# Side-chain substitutions in a minibinder against a DUF4878 protein

The target was a DUF4878 domain-containing protein from Phycisphaerae.

Target sequence: MNYRRHILAIVLAGLPLLGAGCEREVRVVKYNPFLGGLPGAESGMPVVRSLGEYNDPTAVPLDQLVQEKEPGKKTLVAKSGRHLMIHIYNTLKDNDKDLFVREVLSSLTKTECFEQTVDPGEAFDYLKAREEDIRALFDMMPAGEQTPGVLMQPVGKNVYRVQVSGLGTSDLAWTGFDMVMEKGNWKLRWFVK

Starting binder: SRRKRILLFFRFLDHRAELASENIASGLDLDAYNNYSPDDFEDFLRSSDVDDDLADVERELAQ

Predicted starting complex, target first:
């Protein structure tokens, strides 16, 4: 018997409690990192809902991501990369350039635009023309940065890259995006190939 | 033309993101991605790195 089996057996030996503690390690068998090479993983097959529902303290209903304290003036809340992806997707889908520039695009990127005498609205037009490439990328990360196989790493001060890895990425025009935390919300720095 | 320059600028932003990847792999200064030099775009335009992007942009403008 290996060391880990003895530990589990000791924990289960508390079964006189039979209350909640024992029957409960359901997660141990099905969704547990204790999958150590078992063929029985088929019987504990991955459940799609574990990808679609995280115990994520930043999980926020969509209507709480969009705030309109003054009529006609929307403010976007992005506490995660997934929230930012929702805002990128929706502003492109709705063709809402003004909202995208004001609430989605980072000040770092807008400053670069202004330094080169480029209207930041041109960034929206550029991305809108490539909307299908962005959708293809986002389809690879249905849970945003929490998606298995998606990597998140620092690439600058307060700048993080969310990037897909593995097979099937060779057809993507962009494989990830960089986001920066600005005034409590994630903003789009740019995309990465 | 102005429109060509604008499209090349967004191609340059793709290039800047790739350079950040190289900086991380090399252990170089992460602050470079936050503190761009105003000359970096002009350097990109003069480099051979622009050749494929220029061809793509010219093809896009011809449509």
């Amino acid at each position: 018997m290996n060391y880990r089996r003895h530990i589990l057996a000791i924990v289960l030996a508390g079964l006189p409690l039979l209350g909640a503690g024992c029957e409960r390690e359901v997660r141990v068998v099905k969704y547990n990192p204790f999958l150590g090479g078992l063929p029985g993983a088929e019987s504990g097959m991955p459940v799609v809902r574990s990808l679609g529902e995280y115990n994520d303290p930043t999980a926020v209903p969509l209507d709480q991501l969009v705030q309109e304290k003054e009529p006609g003036k929307k403010t976007l809340v992005a506490k995660s990369g997934r929230h930012l992806m929702i805002h990128i997707y929706n502003t492109l889908k709705d063709n809402d350039k003004d909202l995208f520039v004001r609430e989605v695009l980072s000040s770092l990127t807008k400053t670069e635009c202004f330094e080169q005498t480029v209207d930041p609205g041109e960034a929206f037009d550029y991305l809108k023309a490539r909307e299908e490439d962005i959708r293809a990328l986002f389809d690879m990360m249905p849970a945003g940065e929490q998606t298995p196989g998606v990597l998140m790493q620092p690439v600058g001060k307060n700048v993080y890259r969310v990037q897909v890895s593995g097979l099937g990425t060779s057809d993507l025009a962009w494989t990830g995006f960089d986001m920066v935390m600005e005034k409590g919300n994630w903003k789009l720095r740019w995309f990465v190939k | 033309s102005r429109r060509k320059r604008i499209l090349l600028f967004f191609r340059f932003l793709d290039h800047r993101a790739e350079l950040a990847s190289e900086n991380i792999a090399s252990g170089l200064d992460l602050d470079a991605y936050n503190n761009y030099s105003p000359d970096d775009f002009e350097d990109f335009l003069r480099s051979s790195d622009v050749d494929d992007d220029l061809a793509d942009v010219e093809r896009e403008l011809a449509q």

All structures and binding outcomes described here were computed, not measured.

## Design 1

In predicted binding, Phe9Tyr/Leu13Ile/Phe41Leu was a large step backward from the parent, the best design so far, here the starting binder. Phe9 had rested against the target's Glu112, Cys113, Gln116 and Val118, Leu13 against Trp190, and Phe41 against Gln116. The variant could not be placed reliably, so any disruption of this packing remained conjecture.

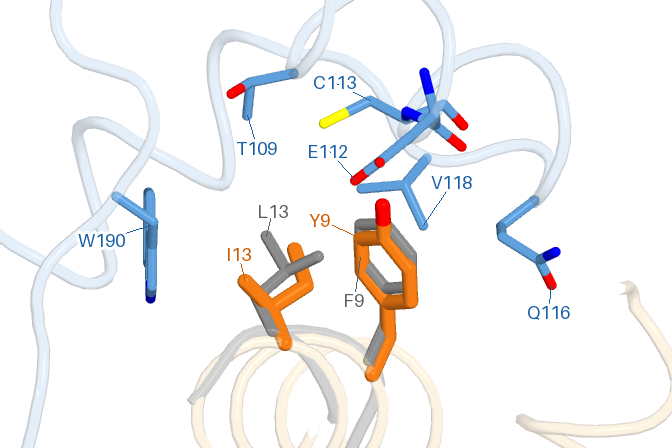
Phe9Tyr and Leu13Ile near target Cys113, Val118 and Trp190, with old side chains gray, new ones orange and target residues blue. Each close-up shows one of several predicted models, with close polar atoms joined by dashes; the text goes by what most predictions agree on, which may be fewer bonds.

## Design 2

With Phe10Tyr/Glu18Gln/Glu60Val, modelled binding worsened sharply, again without a trustworthy complex. Phe10 had nestled among the target's Val118, Glu122, Ala123, Tyr126 and Trp190, where an added hydroxyl might be hard to accommodate. Valine also could not keep Glu60's salt bridge to target Arg130, whereas Glu18 had only grazed the target.

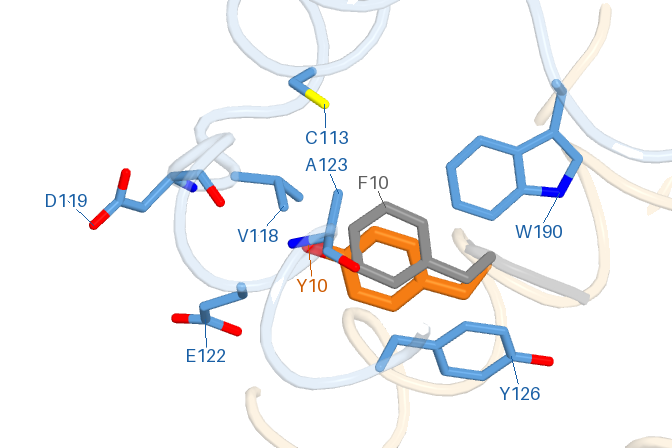
Phe10Tyr among target Val118, Glu122, Ala123, Tyr126 and Trp190.

## Design 3

The verdict on Arg2Ala/Arg16Lys/Glu60Asp was essentially unchanged predicted binding, and the parent stayed. Lys16 preserved the salt bridge to target Glu112, and Asp60 the one to Arg130, while Arg2 had little contact to lose. Keeping the charges apparently sufficed.

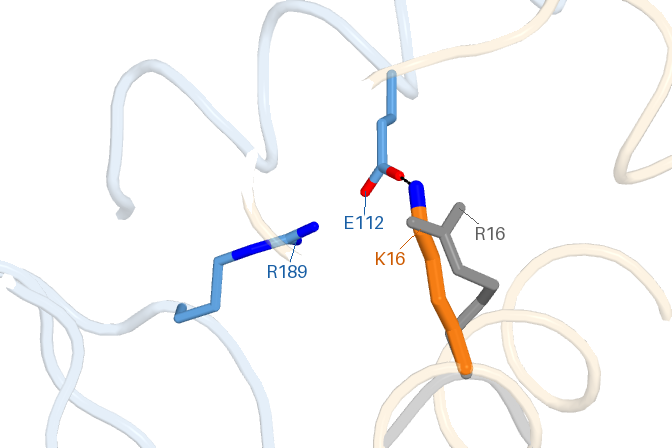
Arg16Lys beside target Glu112 and Arg189.

## Design 4

For the binder carrying Arg11Ile/Asp14Ser/Glu60Gln, modelled association was disfavored relative to the parent. Ser14 still hydrogen-bonded to the target's Trp174 and Trp190, and Gln60 to Arg130, but the respective salt bridges to Lys193 and Arg130 were gone. Ile11 gave up a hydrogen bond to target Tyr126. Neutral hydrogen bonds may have been poor replacements for charge pairs on this basic patch.

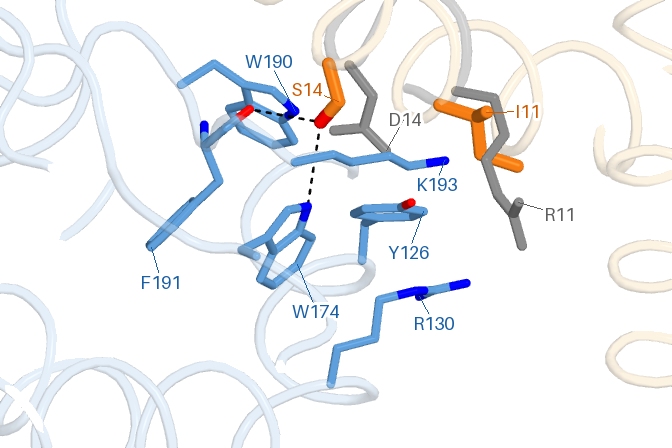
Asp14Ser and Arg11Ile near target Tyr126, Trp174, Trp190 and Lys193.

## Design 5

The Asp14Glu/Leu28Lys variant's predicted affinity increased, and it became the parent. Glu14 kept the salt bridge to target Lys193 and the hydrogen bond to Trp174, exchanged Trp190 for Tyr126 as a hydrogen-bond partner, and packed against Trp174. Binder Asp53 also paired with Lys193. Residue 28 stayed clear of the target, making glutamate's extra reach the likelier, though unproven, explanation.

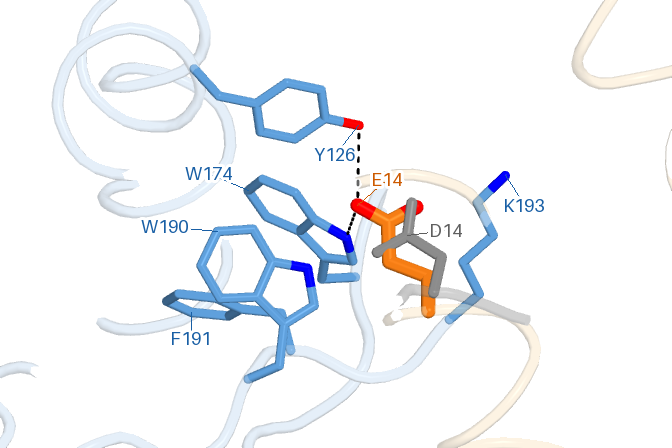
Asp14Glu among target Tyr126, Trp174, Trp190 and Lys193.

## Design 6

In computed binding, Leu7Glu/Tyr33Arg/Glu60Met fell far behind the parent. Tyr33, in the binder's loop, had lain against the target's Val155, Val159, Asp178 and Arg189, hydrogen-bonding to Asp178 and, through its backbone, to Arg189. Arg33 merely brushed Leu108. Glu7 took over the Arg130 salt bridge lost at position 60, but abandoned leucine's packing on target Tyr126. Losing the tyrosine anchor probably cost most.

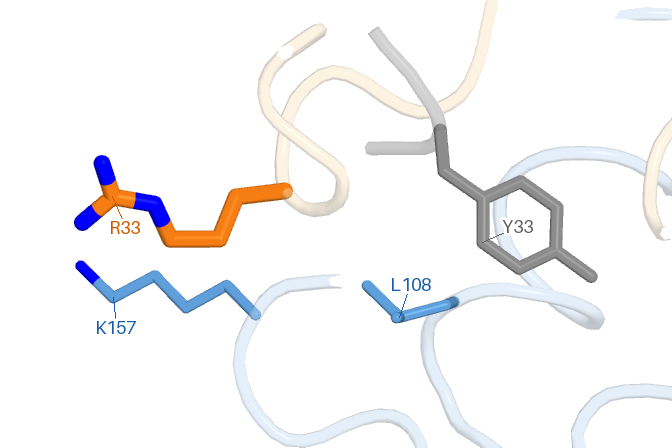
Tyr33Arg with target Leu108 and Lys157, the old binder superimposed on the new pose.

## Design 7

With Ser26Ala/Asp31Ser/Tyr36Pro, predicted binding held, and the parent was retained. Pro36 still lay against target Glu112, though without tyrosine's contact with Glu115. Residue 26 was off the interface and Asp31 had only skimmed target Lys157, so these positions seemed tolerant.

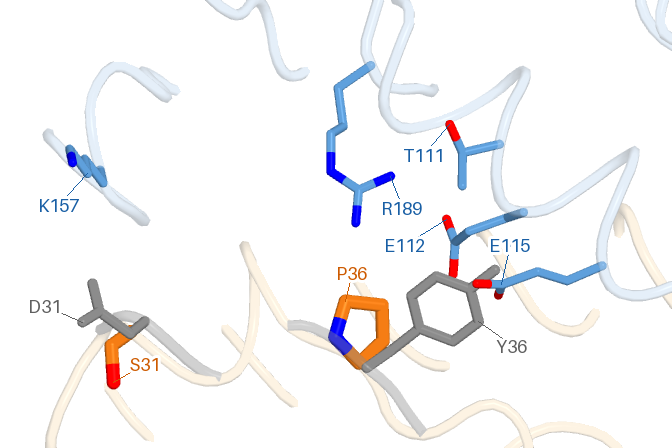
Tyr36Pro and Asp31Ser near target Glu112, Glu115 and Lys157.

## Design 8

The verdict on Arg16Lys/Glu18Ile/Tyr33Glu was greatly reduced predicted binding. Lys16, tolerated in design 3, still paired with target Glu112, and residue 18 remained peripheral. Glu33, however, lost all of tyrosine's contacts. It was the likely culprit, since a carboxylate poorly suits a site formed by the target's valines and acidic Asp178.

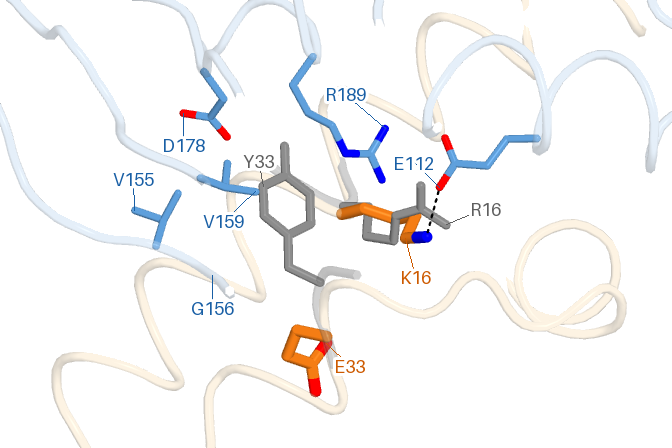
Tyr33Glu and Arg16Lys near target Glu112, Val155, Val159, Asp178 and Arg189.

## Design 9

For Ile24Trp/Leu30Tyr/Phe41Gln, modelled association was strongly disfavored relative to the parent. Trp24 extended isoleucine's contact with target Val155 to Pro154 and Gly156, but Tyr30 left the Val155–Gly156 surface that leucine had covered. Gln41 replaced packing on target Gln116 with a hydrogen bond, while binder Arg5 and Pro38 lost theirs to that residue. The larger rings may have competed for the same short stretch of target.

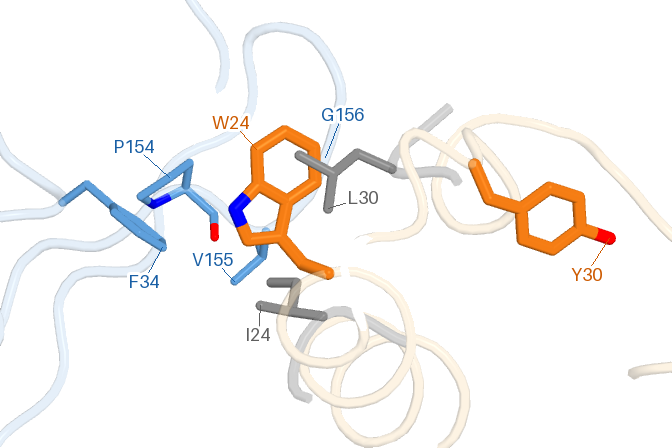
Ile24Trp and Leu30Tyr beside target Pro154, Val155 and Gly156.

## Design 10

The Lys4Arg/Ser21Gly/Tyr36Pro variant's predicted affinity rose, making it the new parent. Arg4 made no lasting contact, Gly21 gave up serine's hydrogen bond to target Arg161, and Pro36 again touched Glu112. Binder Arg16 gained packing against Glu112, while Asp53 lost its salt bridge. These contacts did not readily explain the gain, and the proline had brought no net benefit in design 7.

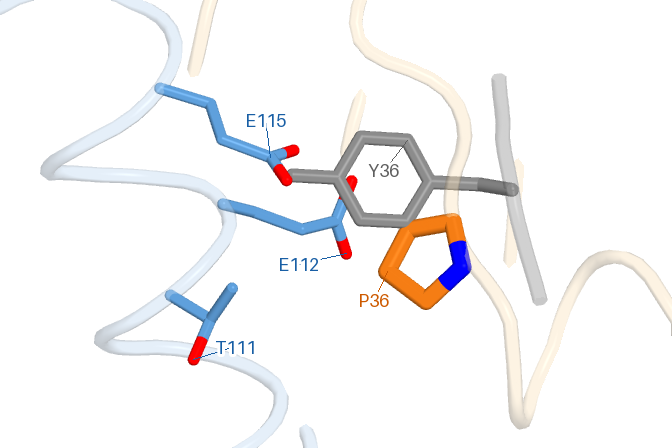
Tyr36Pro beside target Thr111, Glu112 and Glu115.

## Design 11

In predicted binding, Glu14Gly/Gly21Ser/Leu30Phe was a step backward from the parent. Gly14 forfeited the interactions with the target's Tyr126, Trp174 and Lys193, and Phe30 touched Gly156 but no longer Val155. Ser21 restored the hydrogen bond to Arg161, evidently without compensating. As in design 4, the result was consistent with a preference for an acid at position 14.

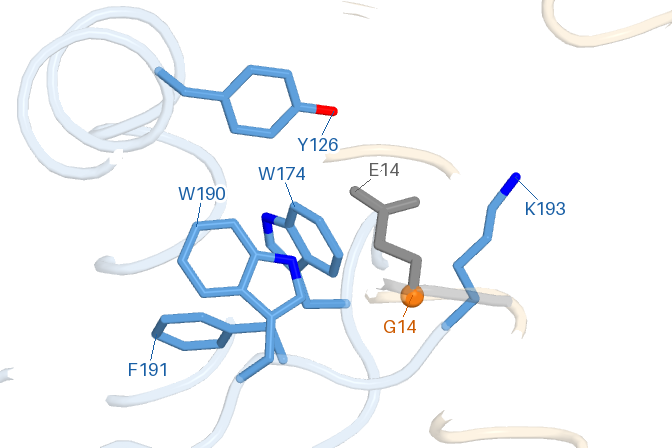
Glu14Gly near target Tyr126, Trp174 and Lys193.

## Design 12

With Arg11Met/Arg16Tyr/Glu42Ala, computed binding deteriorated markedly. Tyr16 lost the salt bridge and packing with target Glu112, Met11 lost the hydrogen bond to Tyr126, and Glu42 had been marginal. Both arginines had sat near positive target residues, but relieving that repulsion was not enough. Given the earlier tolerance of lysine, position 16 probably needed its charge.

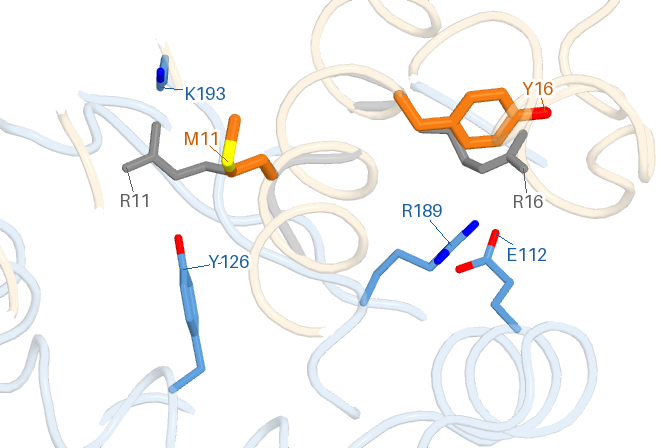
Arg16Tyr and Arg11Met near target Glu112, Tyr126, Arg189 and Lys193.

## Design 13

The verdict on Ile24Lys/Phe44Trp/Asp53Ala was improved predicted binding, and this became the parent. Lys24 leaned on target Pro154, whereas isoleucine had touched Val155. Binder Arg11 lost its hydrogen bond to Tyr126 but also its unfavorable proximity to Arg130. Residues 44 and 53 made no persistent target contact before or after. They may have helped the binder's own fold, but the interface offered no clear explanation.

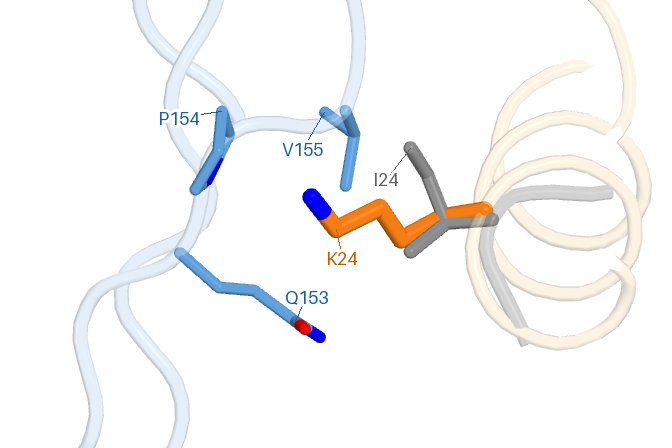
Ile24Lys beside target Gln153, Pro154 and Val155.

## Design 14

For Ile6Met/Phe12Arg/Leu30Ile, modelled association was far less favorable than for the parent. Met6 still touched target Glu122, Ile30 still covered Val155 and Gly156, and Phe12 had only grazed Glu112, which Arg12 did not contact. Binder Arg16 and Pro38 lost some packing, but the contacts hardly accounted for so large a drop. Phe12 may have supported the binder's core.

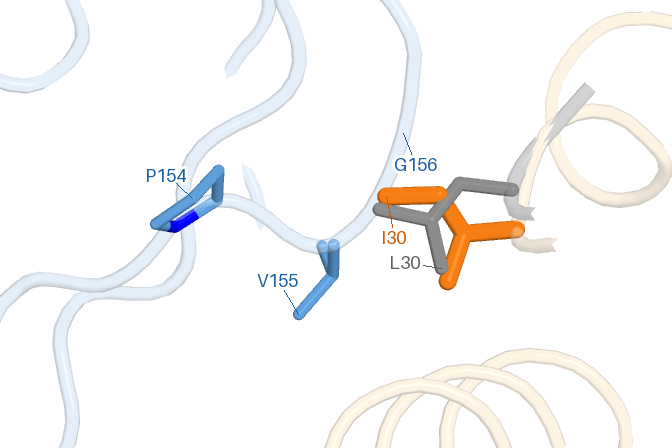
Leu30Ile against target Pro154, Val155 and Gly156.

## Design 15

The Arg2Phe/Phe10Ile/Tyr33Ala variant's predicted affinity decreased steeply. Ile10 retained the target's Glu122, Tyr126 and Trp190 but no longer reached Val118 or Ala123. Ala33 made no sustained contact, and binder Lys24, Leu30 and Asn34 also lost interactions. Position 2 had been peripheral, so removing the two aromatic anchors was the probable cause.

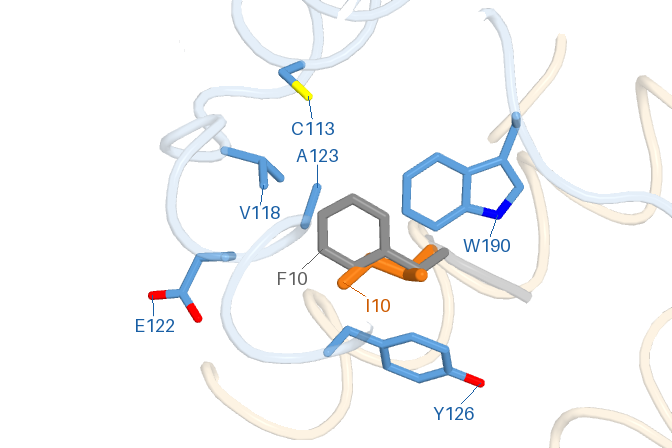
Phe10Ile among target Val118, Glu122, Ala123, Tyr126 and Trp190.

## What the predictions favor

The best binder was design 13, which combined Lys4Arg/Asp14Glu/Ser21Gly/Ile24Lys/Leu28Lys/Tyr36Pro/Phe44Trp/Asp53Ala. Its interface was modelled with confidence, and its predicted binding far exceeded that of the starting binder.

Final binder: SRRRRILLFFRFLEHRAELAGENKASGKDLDAYNNPSPDDFEDWLRSSDVDDALADVERELAQ

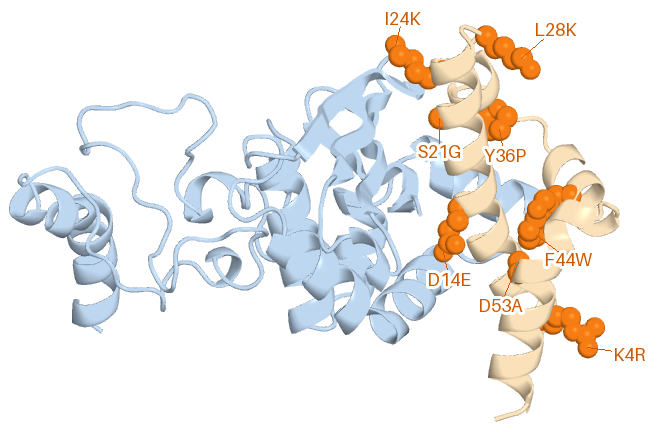
The final complex, with the target pale blue, the binder pale orange and side chains that differ from the start as orange spheres.

Because substitutions always came in groups, each positional preference is an inference. The predictions favored a hydrophobic face on the binder's first helix, with Phe9 and Phe10 covering the target surface around Val118, Leu7 against Tyr126 and Leu13 against Trp190. In the loop, they favored Tyr33, combining a ring for target Val155 and Val159 with a hydroxyl for Asp178, and leucine at position 30. Binder Arg5, Pro38 and Phe41 converged on target Gln116.

Around this packing, the models preferred matched charges: arginine or lysine at binder position 16 for Glu112, and glutamate or aspartate at 60 for Arg130. At 14 they favored glutamate, which hydrogen-bonded to target Tyr126 and Trp174 in the final complex, although its salt bridge to Lys193 did not persist.

The changes to avoid were neutralizing those charges and replacing Phe9, Phe10, Leu30 or Tyr33, even with close relatives, since every design that did so was predicted to bind worse. Positions 21, 24 and 36 offered more freedom, accepting glycine, lysine and proline respectively.